# Editing a minibinder against NhaX from Paraburkholderia

A methionine in a glycine-flanked stretch is the landmark of this site on the stress response protein NhaX from Paraburkholderia. Around it lie proline, leucine and tyrosine side chains, with acidic residues and arginines farther out. The binder has 94 residues and presents mostly strands and loops to this surface.

Target sequence, possibly one domain of the protein: MYEKILMAFDGSETSKRALAEALRIARLTGAQLYVANVIDILAPFGMGLAYVPVDLIAMYREDAKRLLEAARDEAKAADVHCETELLQLQSVTDSVADCLNRCVTRVGAQLVVLGTHGRRGVRRALLGSVAEEFVRETDRPVLLVRGLS

Starting binder: GLNIKVKRYTLKSDDDVILLSSQEGDDLTLSLFTADGKELFKLSKSSKEVPASQFMAMVKYDRLFVRDGSKVKVYKIEDDLEIDDKKPVLEWDN

All structures here are computer models, and every effect on binding is predicted from them rather than measured. Each design is built on the running best and compared with it. Edits always refer to the binder, and residues of NhaX are marked as the target's.

## S13V + D14T + L90Q

S13V + D14T + L90Q ranks far worse than the starting binder. Originally, binder S13 and D14 only graze target E13, while L90, on strand 8, rests against target D55 and L56. A polar glutamine may suit that leucine neighbor poorly, but the variant has no reliable docking model, and the edits cannot be separated.

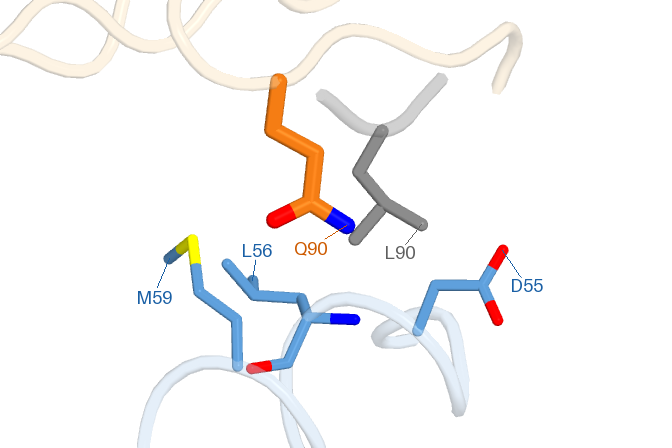
L90Q near target D55, L56 and M59, with the old side chain in gray, the new one in orange and the target's residues in blue. The close-ups each come from a single predicted structure, whose polar contacts are dashed; some don't hold up in repeat predictions, and the text doesn't count them.

## R8I + T10S + L90V

R8I + T10S + L90V is predicted to diminish binding. On strand 1, binder R8 sits near the like charge of target R120, and T10 has no lasting contact. Removing that repulsion sounds helpful, but valine also shortens the side chain facing target D55 and L56. The placement of this variant is too uncertain to show which change matters.

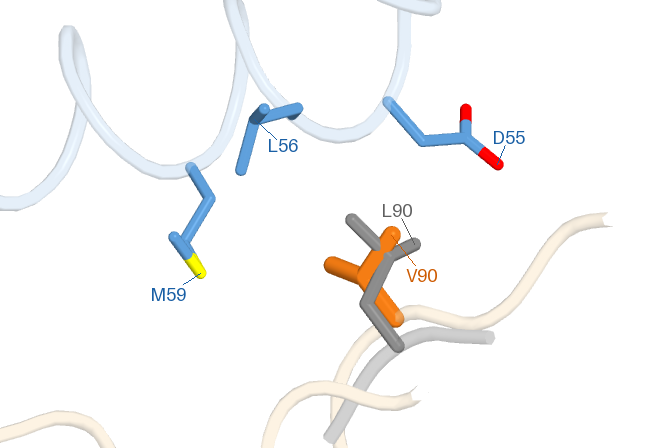
L90V beside target D55, L56 and M59.

## R63I

With R63I, the design ranks worse. Binder R63, on strand 6, lies against target M59 and forms a salt bridge with target D63. Isoleucine keeps the methionine contact but cannot pair with the acid, which likely explains the loss.

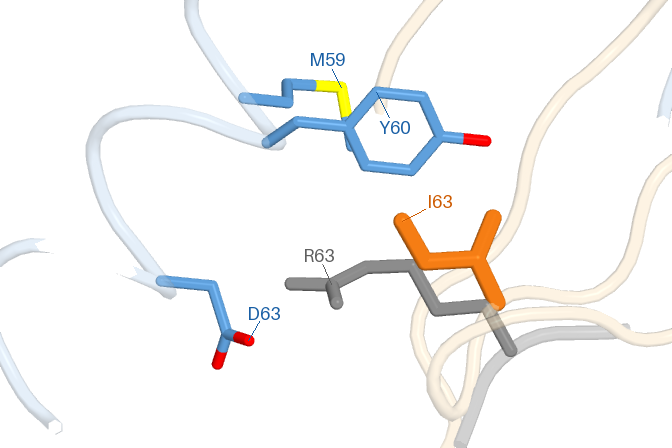
R63I with target M59, Y60 and D63.

## S13R + K60E + L90N

S13R + K60E + L90N ranks below the starting binder. Binder K60, on strand 5, touches target A43, and glutamate reverses its charge near target D40. Meanwhile, asparagine replaces the nonpolar L90, and arginine adds bulk near target E13. Any of these could hurt, and no dependable complex emerges to distinguish them.

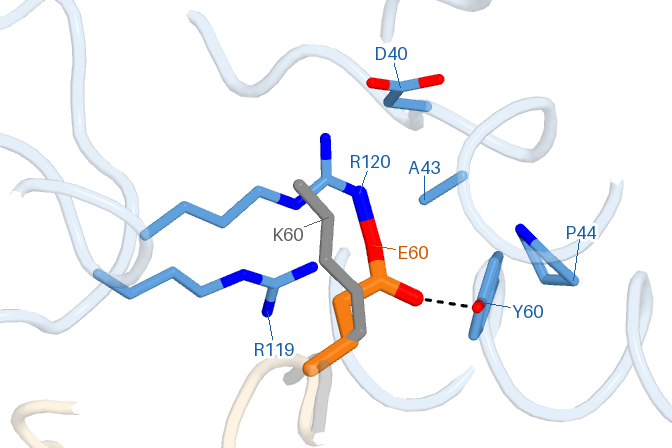
K60E among target D40, A43, P44, Y60, R119 and R120.

## F65L

F65L is predicted to boost binding and becomes the running best. On strand 6, phenylalanine touches target M47, L56 and Y60, whereas leucine settles against target P44 and M47. Binder K60 moves from target A43 to Y60, and T10 and K12 gain backbone hydrogen bonds to target R119 and K16, although Y61 loses its bond to target D40. A smaller nonpolar side chain plausibly lets the surfaces fit together more comfortably.

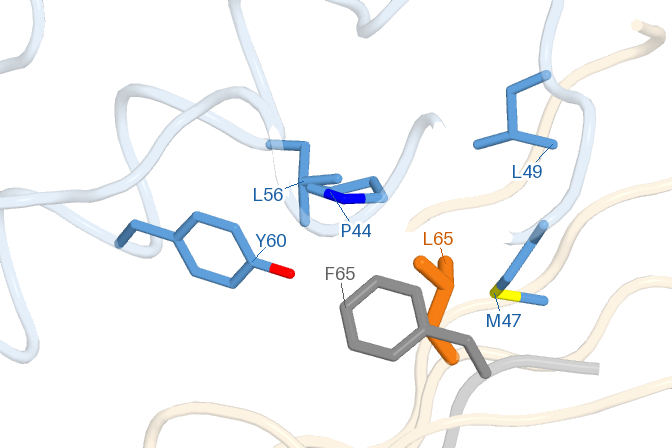
F65L amid target P44, M47, L49, L56 and Y60.

## D14E + L65F + L90A

D14E + L65F + L90A ranks far worse. It restores the phenylalanine, lengthens an acid that skims target G11, E13 and K16, and trims away most of the leucine covering target D55, L56 and M59. Undoing F65L probably contributes, but without a trustworthy model the large drop cannot be apportioned.

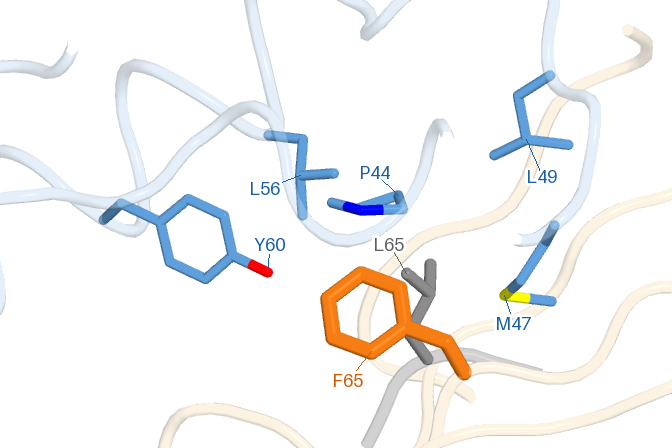
L65F near target P44, M47, L49, L56 and Y60.

## Y61M

Y61M leaves the ranking about the same, so tyrosine stays. From its loop, binder Y61 hydrogen-bonds to target N37 and contacts target Y60, D63 and L67. Methionine retains the Y60 and D63 contacts, while binder K60 gains a bond to the backbone of target D40. The tyrosine hydroxyl therefore seems dispensable when a sizeable nonpolar side chain remains.

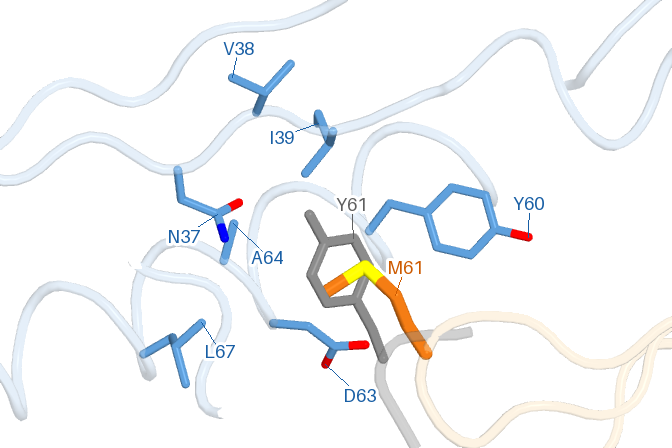
Y61M with target N37, Y60, D63 and L67.

## V89L

Predicted binding diminishes with V89L. Both side chains meet target M59 from strand 8, so the contacts offer no explanation. Valine's general preference for strands is one possibility.

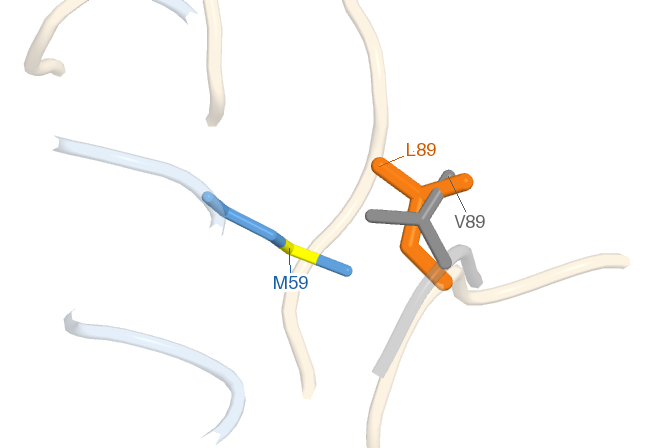
V89L next to target M59.

## M56K

M56K makes no appreciable difference and is not kept. On strand 5, either residue lies against target M47, and elsewhere only the contact between binder Y61 and target L67 disappears. Lysine's carbon chain can probably stand in for methionine while its charged tip stays in water.

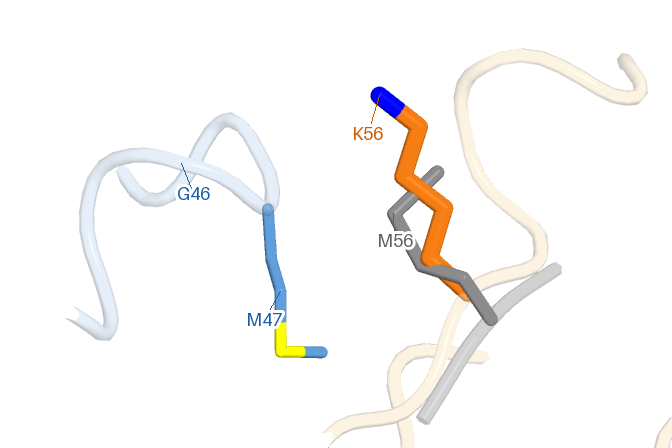
M56K beside target G46 and M47.

## T10D + Y61D + L90Y

T10D + Y61D + L90Y ranks worse. The binder shifts, and position 10 exchanges a backbone bond to target R119 for a hydrogen bond to target H117. Binder D61 hardly reaches target Y60, giving up the tyrosine's broad coverage. Binder Y90 picks up target P53 but leaves M59, and V74 and V89 lose their hold on target L56 and M59. Poorer nonpolar packing may outweigh the new polar contacts, though no single edit can be blamed.

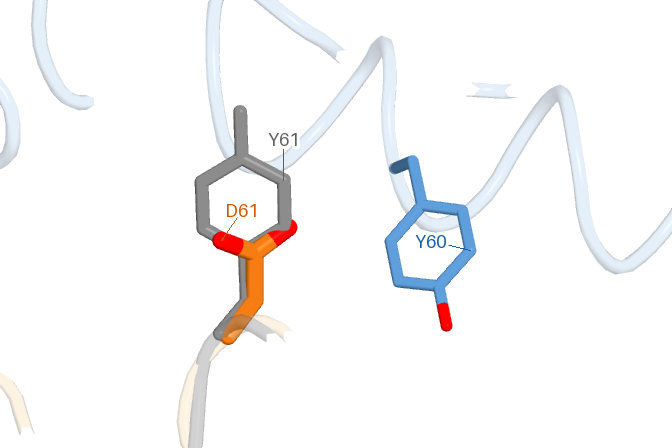
Y61D near target Y60, with the old binder laid onto the new pose.

## N94L

N94L is predicted to diminish binding. The binder's terminal asparagine touches target L49 and hydrogen-bonds to the backbone of target A50. Leucine keeps only the L49 contact, and binder T10, K12 and Y61 lose bonds to target R119, K16 and N37. A large greasy side chain may be unwelcome beside exposed backbone.

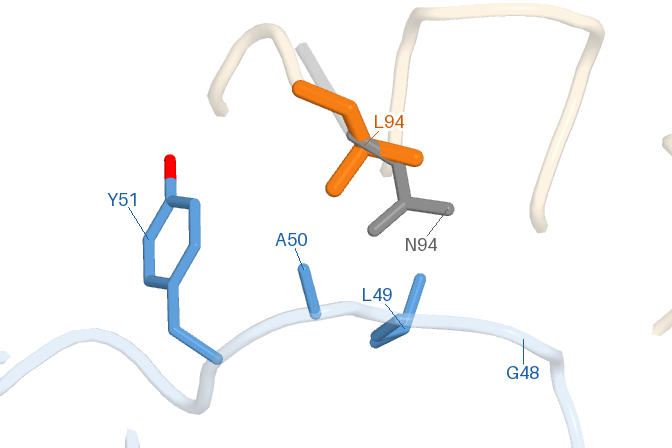
N94L along target G48, L49, A50 and Y51.

## L90M

The design with L90M ranks worse. Methionine reaches the same target D55, L56 and M59 as leucine, but binder V74 parts from target L56 and K60 from target D40. With position 90 changed on its own, the result suggests that leucine's compact, branched shape matters beyond simply being nonpolar.

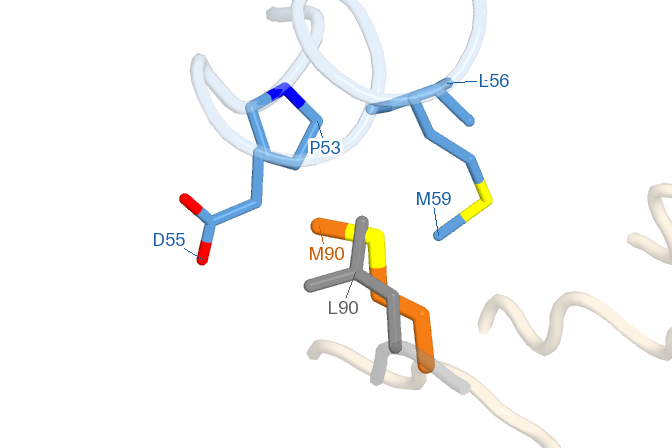
L90M against target P53, D55, L56 and M59.

## L65K

L65K is predicted to diminish binding sharply. Binder L65 nestles against target P44 and M47, and with lysine the complex cannot be modelled with confidence. The likely cost is burying a charge among nonpolar side chains. Position 56 also faces target M47 yet accepts lysine, so position 65 is presumably more enclosed.

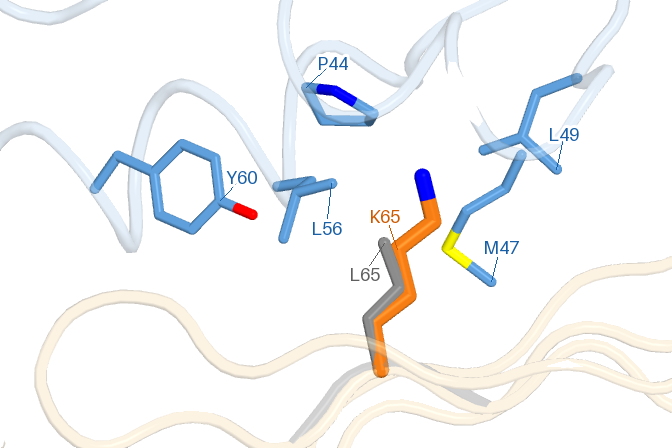
L65K near target P44, M47, L49, L56 and Y60, with the variant laid onto the earlier design's pose.

## N94T

N94T ranks about level with the running best, and asparagine stays. Threonine only brushes target L49 and, like leucine, lacks the bond to target A50, so losing that bond cannot alone explain the N94L result. A small polar residue may suit this end better, or a new salt bridge between binder K60 and target D40 may compensate.

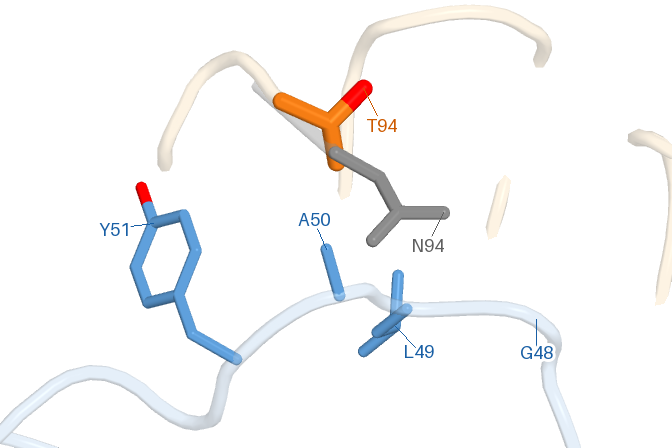
N94T along target G48, L49, A50 and Y51.

## K12Q

K12Q ranks better and joins F65L in the running best. In its loop, binder K12 touches target L67 and makes a backbone hydrogen bond to target K16. Glutamine keeps the L67 contact and bonds to the backbone of target D63 instead. Binder R63 also gains packing on target Y60 and a salt bridge with target E62. A neutral amide may fit better than a positive charge this close to target K16 and R119.

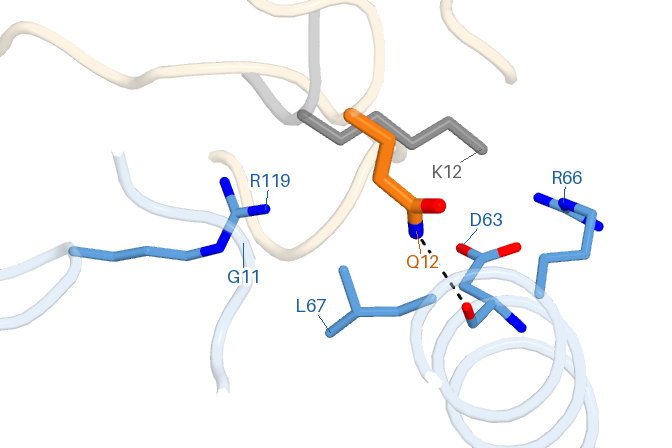
K12Q with target G11, D63, R66, L67 and R119.

## Y61N + R63Y + L65F

Y61N + R63Y + L65F ranks far worse. The binder changes position, with N61 leaving the area around target N37 and Y60 for target R119 and R120. Binder Y63 hydrogen-bonds to target D63 but forfeits the salt bridges to target E62 and D63, while F65 adds target L56 to its contacts. New salt bridges from binder D14 and D15 to target R120 and R123 do not rescue the design. Earlier single edits point to both the lost arginine and the restored phenylalanine, though their shares are unknown.

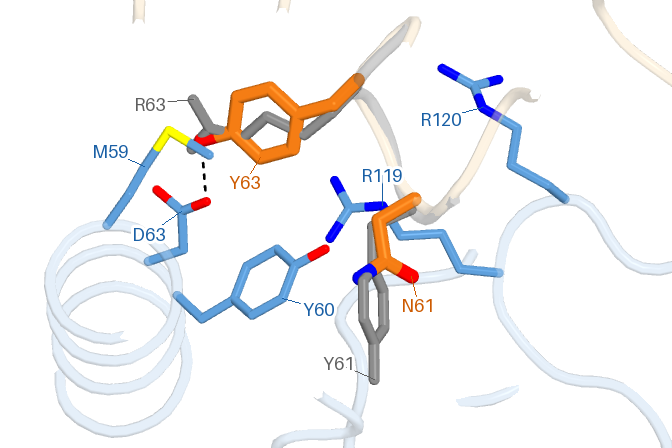
Y61N and R63Y near target M59, Y60, D63, R119 and R120, with the old binder laid onto the new pose.

## K7R + Q12N + K60H

K7R + Q12N + K60H is predicted to boost binding, and all three edits carry forward. Position 7, previously without a steady contact, now grazes target R120. Binder N12 preserves glutamine's interactions with target D63 and L67 and adds a hydrogen bond to target R119. Binder H60 keeps the lysine's contact with target Y60, reaches target A43 and bonds to the backbone of target D40. Nearby, binder Y9, D14 and Y61 gain contacts with target R120, K16 and I39. Compact polar side chains seem to suit this region, but the credit belongs to the set.

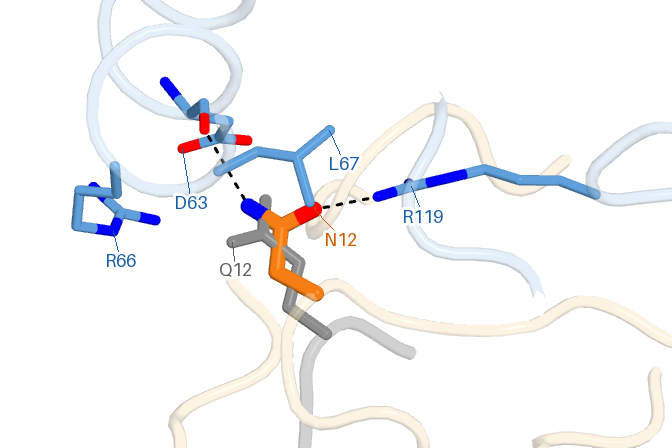
Q12N with target D63, R66, L67 and R119.

## H60L

With H60L, the design ranks worse. Leucine meets target P44 and Y60 and makes a backbone bond to the latter, but loses histidine's contact with target A43 and its bond to target D40. Binder N12 also lets go of target D63 and L67, and Y9 of target R120. Histidine's ability to both pack and hydrogen-bond may help seat the neighboring parts of the binder.

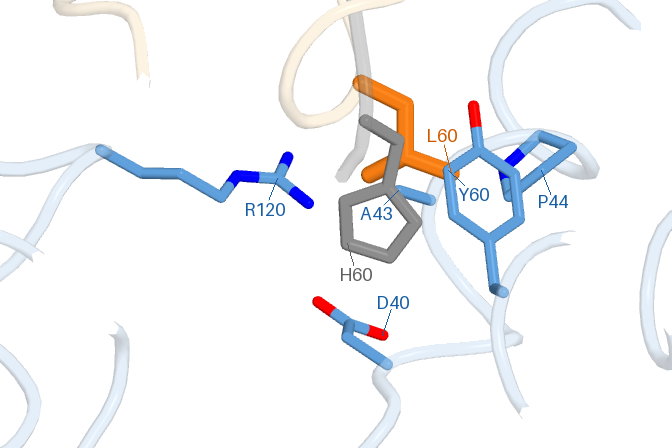
H60L among target D40, A43, P44, Y60 and R120.

## The resulting binder

The best design overall carries K7R + K12N + K60H + F65L. It ranks far better than the start, and its interface is modelled with confidence.

Final binder: GLNIKVRRYTLNSDDDVILLSSQEGDDLTLSLFTADGKELFKLSKSSKEVPASQFMAMVHYDRLLVRDGSKVKVYKIEDDLEIDDKKPVLEWDN

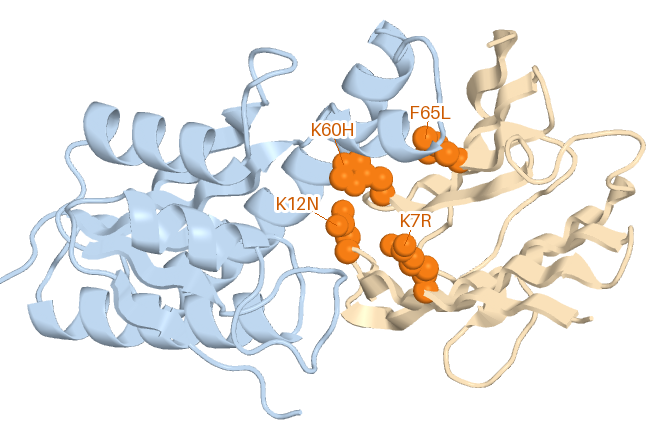
The whole final complex, with the target in pale blue, the binder in pale orange and the side chains that differ from the start as orange spheres.

## What this target wants from a binder

The predictions favor closely fitted nonpolar side chains over target P44, M47, L56 and M59. That means leucine at binder positions 65 and 90 and valine at 89. Binder M58 against target M47, R67 bonding to the backbone of target M47 and G48, and W92 against target Y51 and P53 also support the modelled interface, though no edit tests them.

Around that patch, the models prefer arginine at binder position 63 to pair with target E62 and D63, a neutral amide at 12, and histidine over leucine at 60. Position 61 accepts tyrosine or methionine, 56 accepts methionine or lysine, and 94 accepts asparagine or threonine.

The predictions argue most strongly against lysine at binder position 65, and also against phenylalanine there, replacing L90, or shrinking Y61 to a small polar residue, although that last change appears only in combinations. Adding grease is no general remedy, since R63I, H60L and N94L each diminish predicted binding.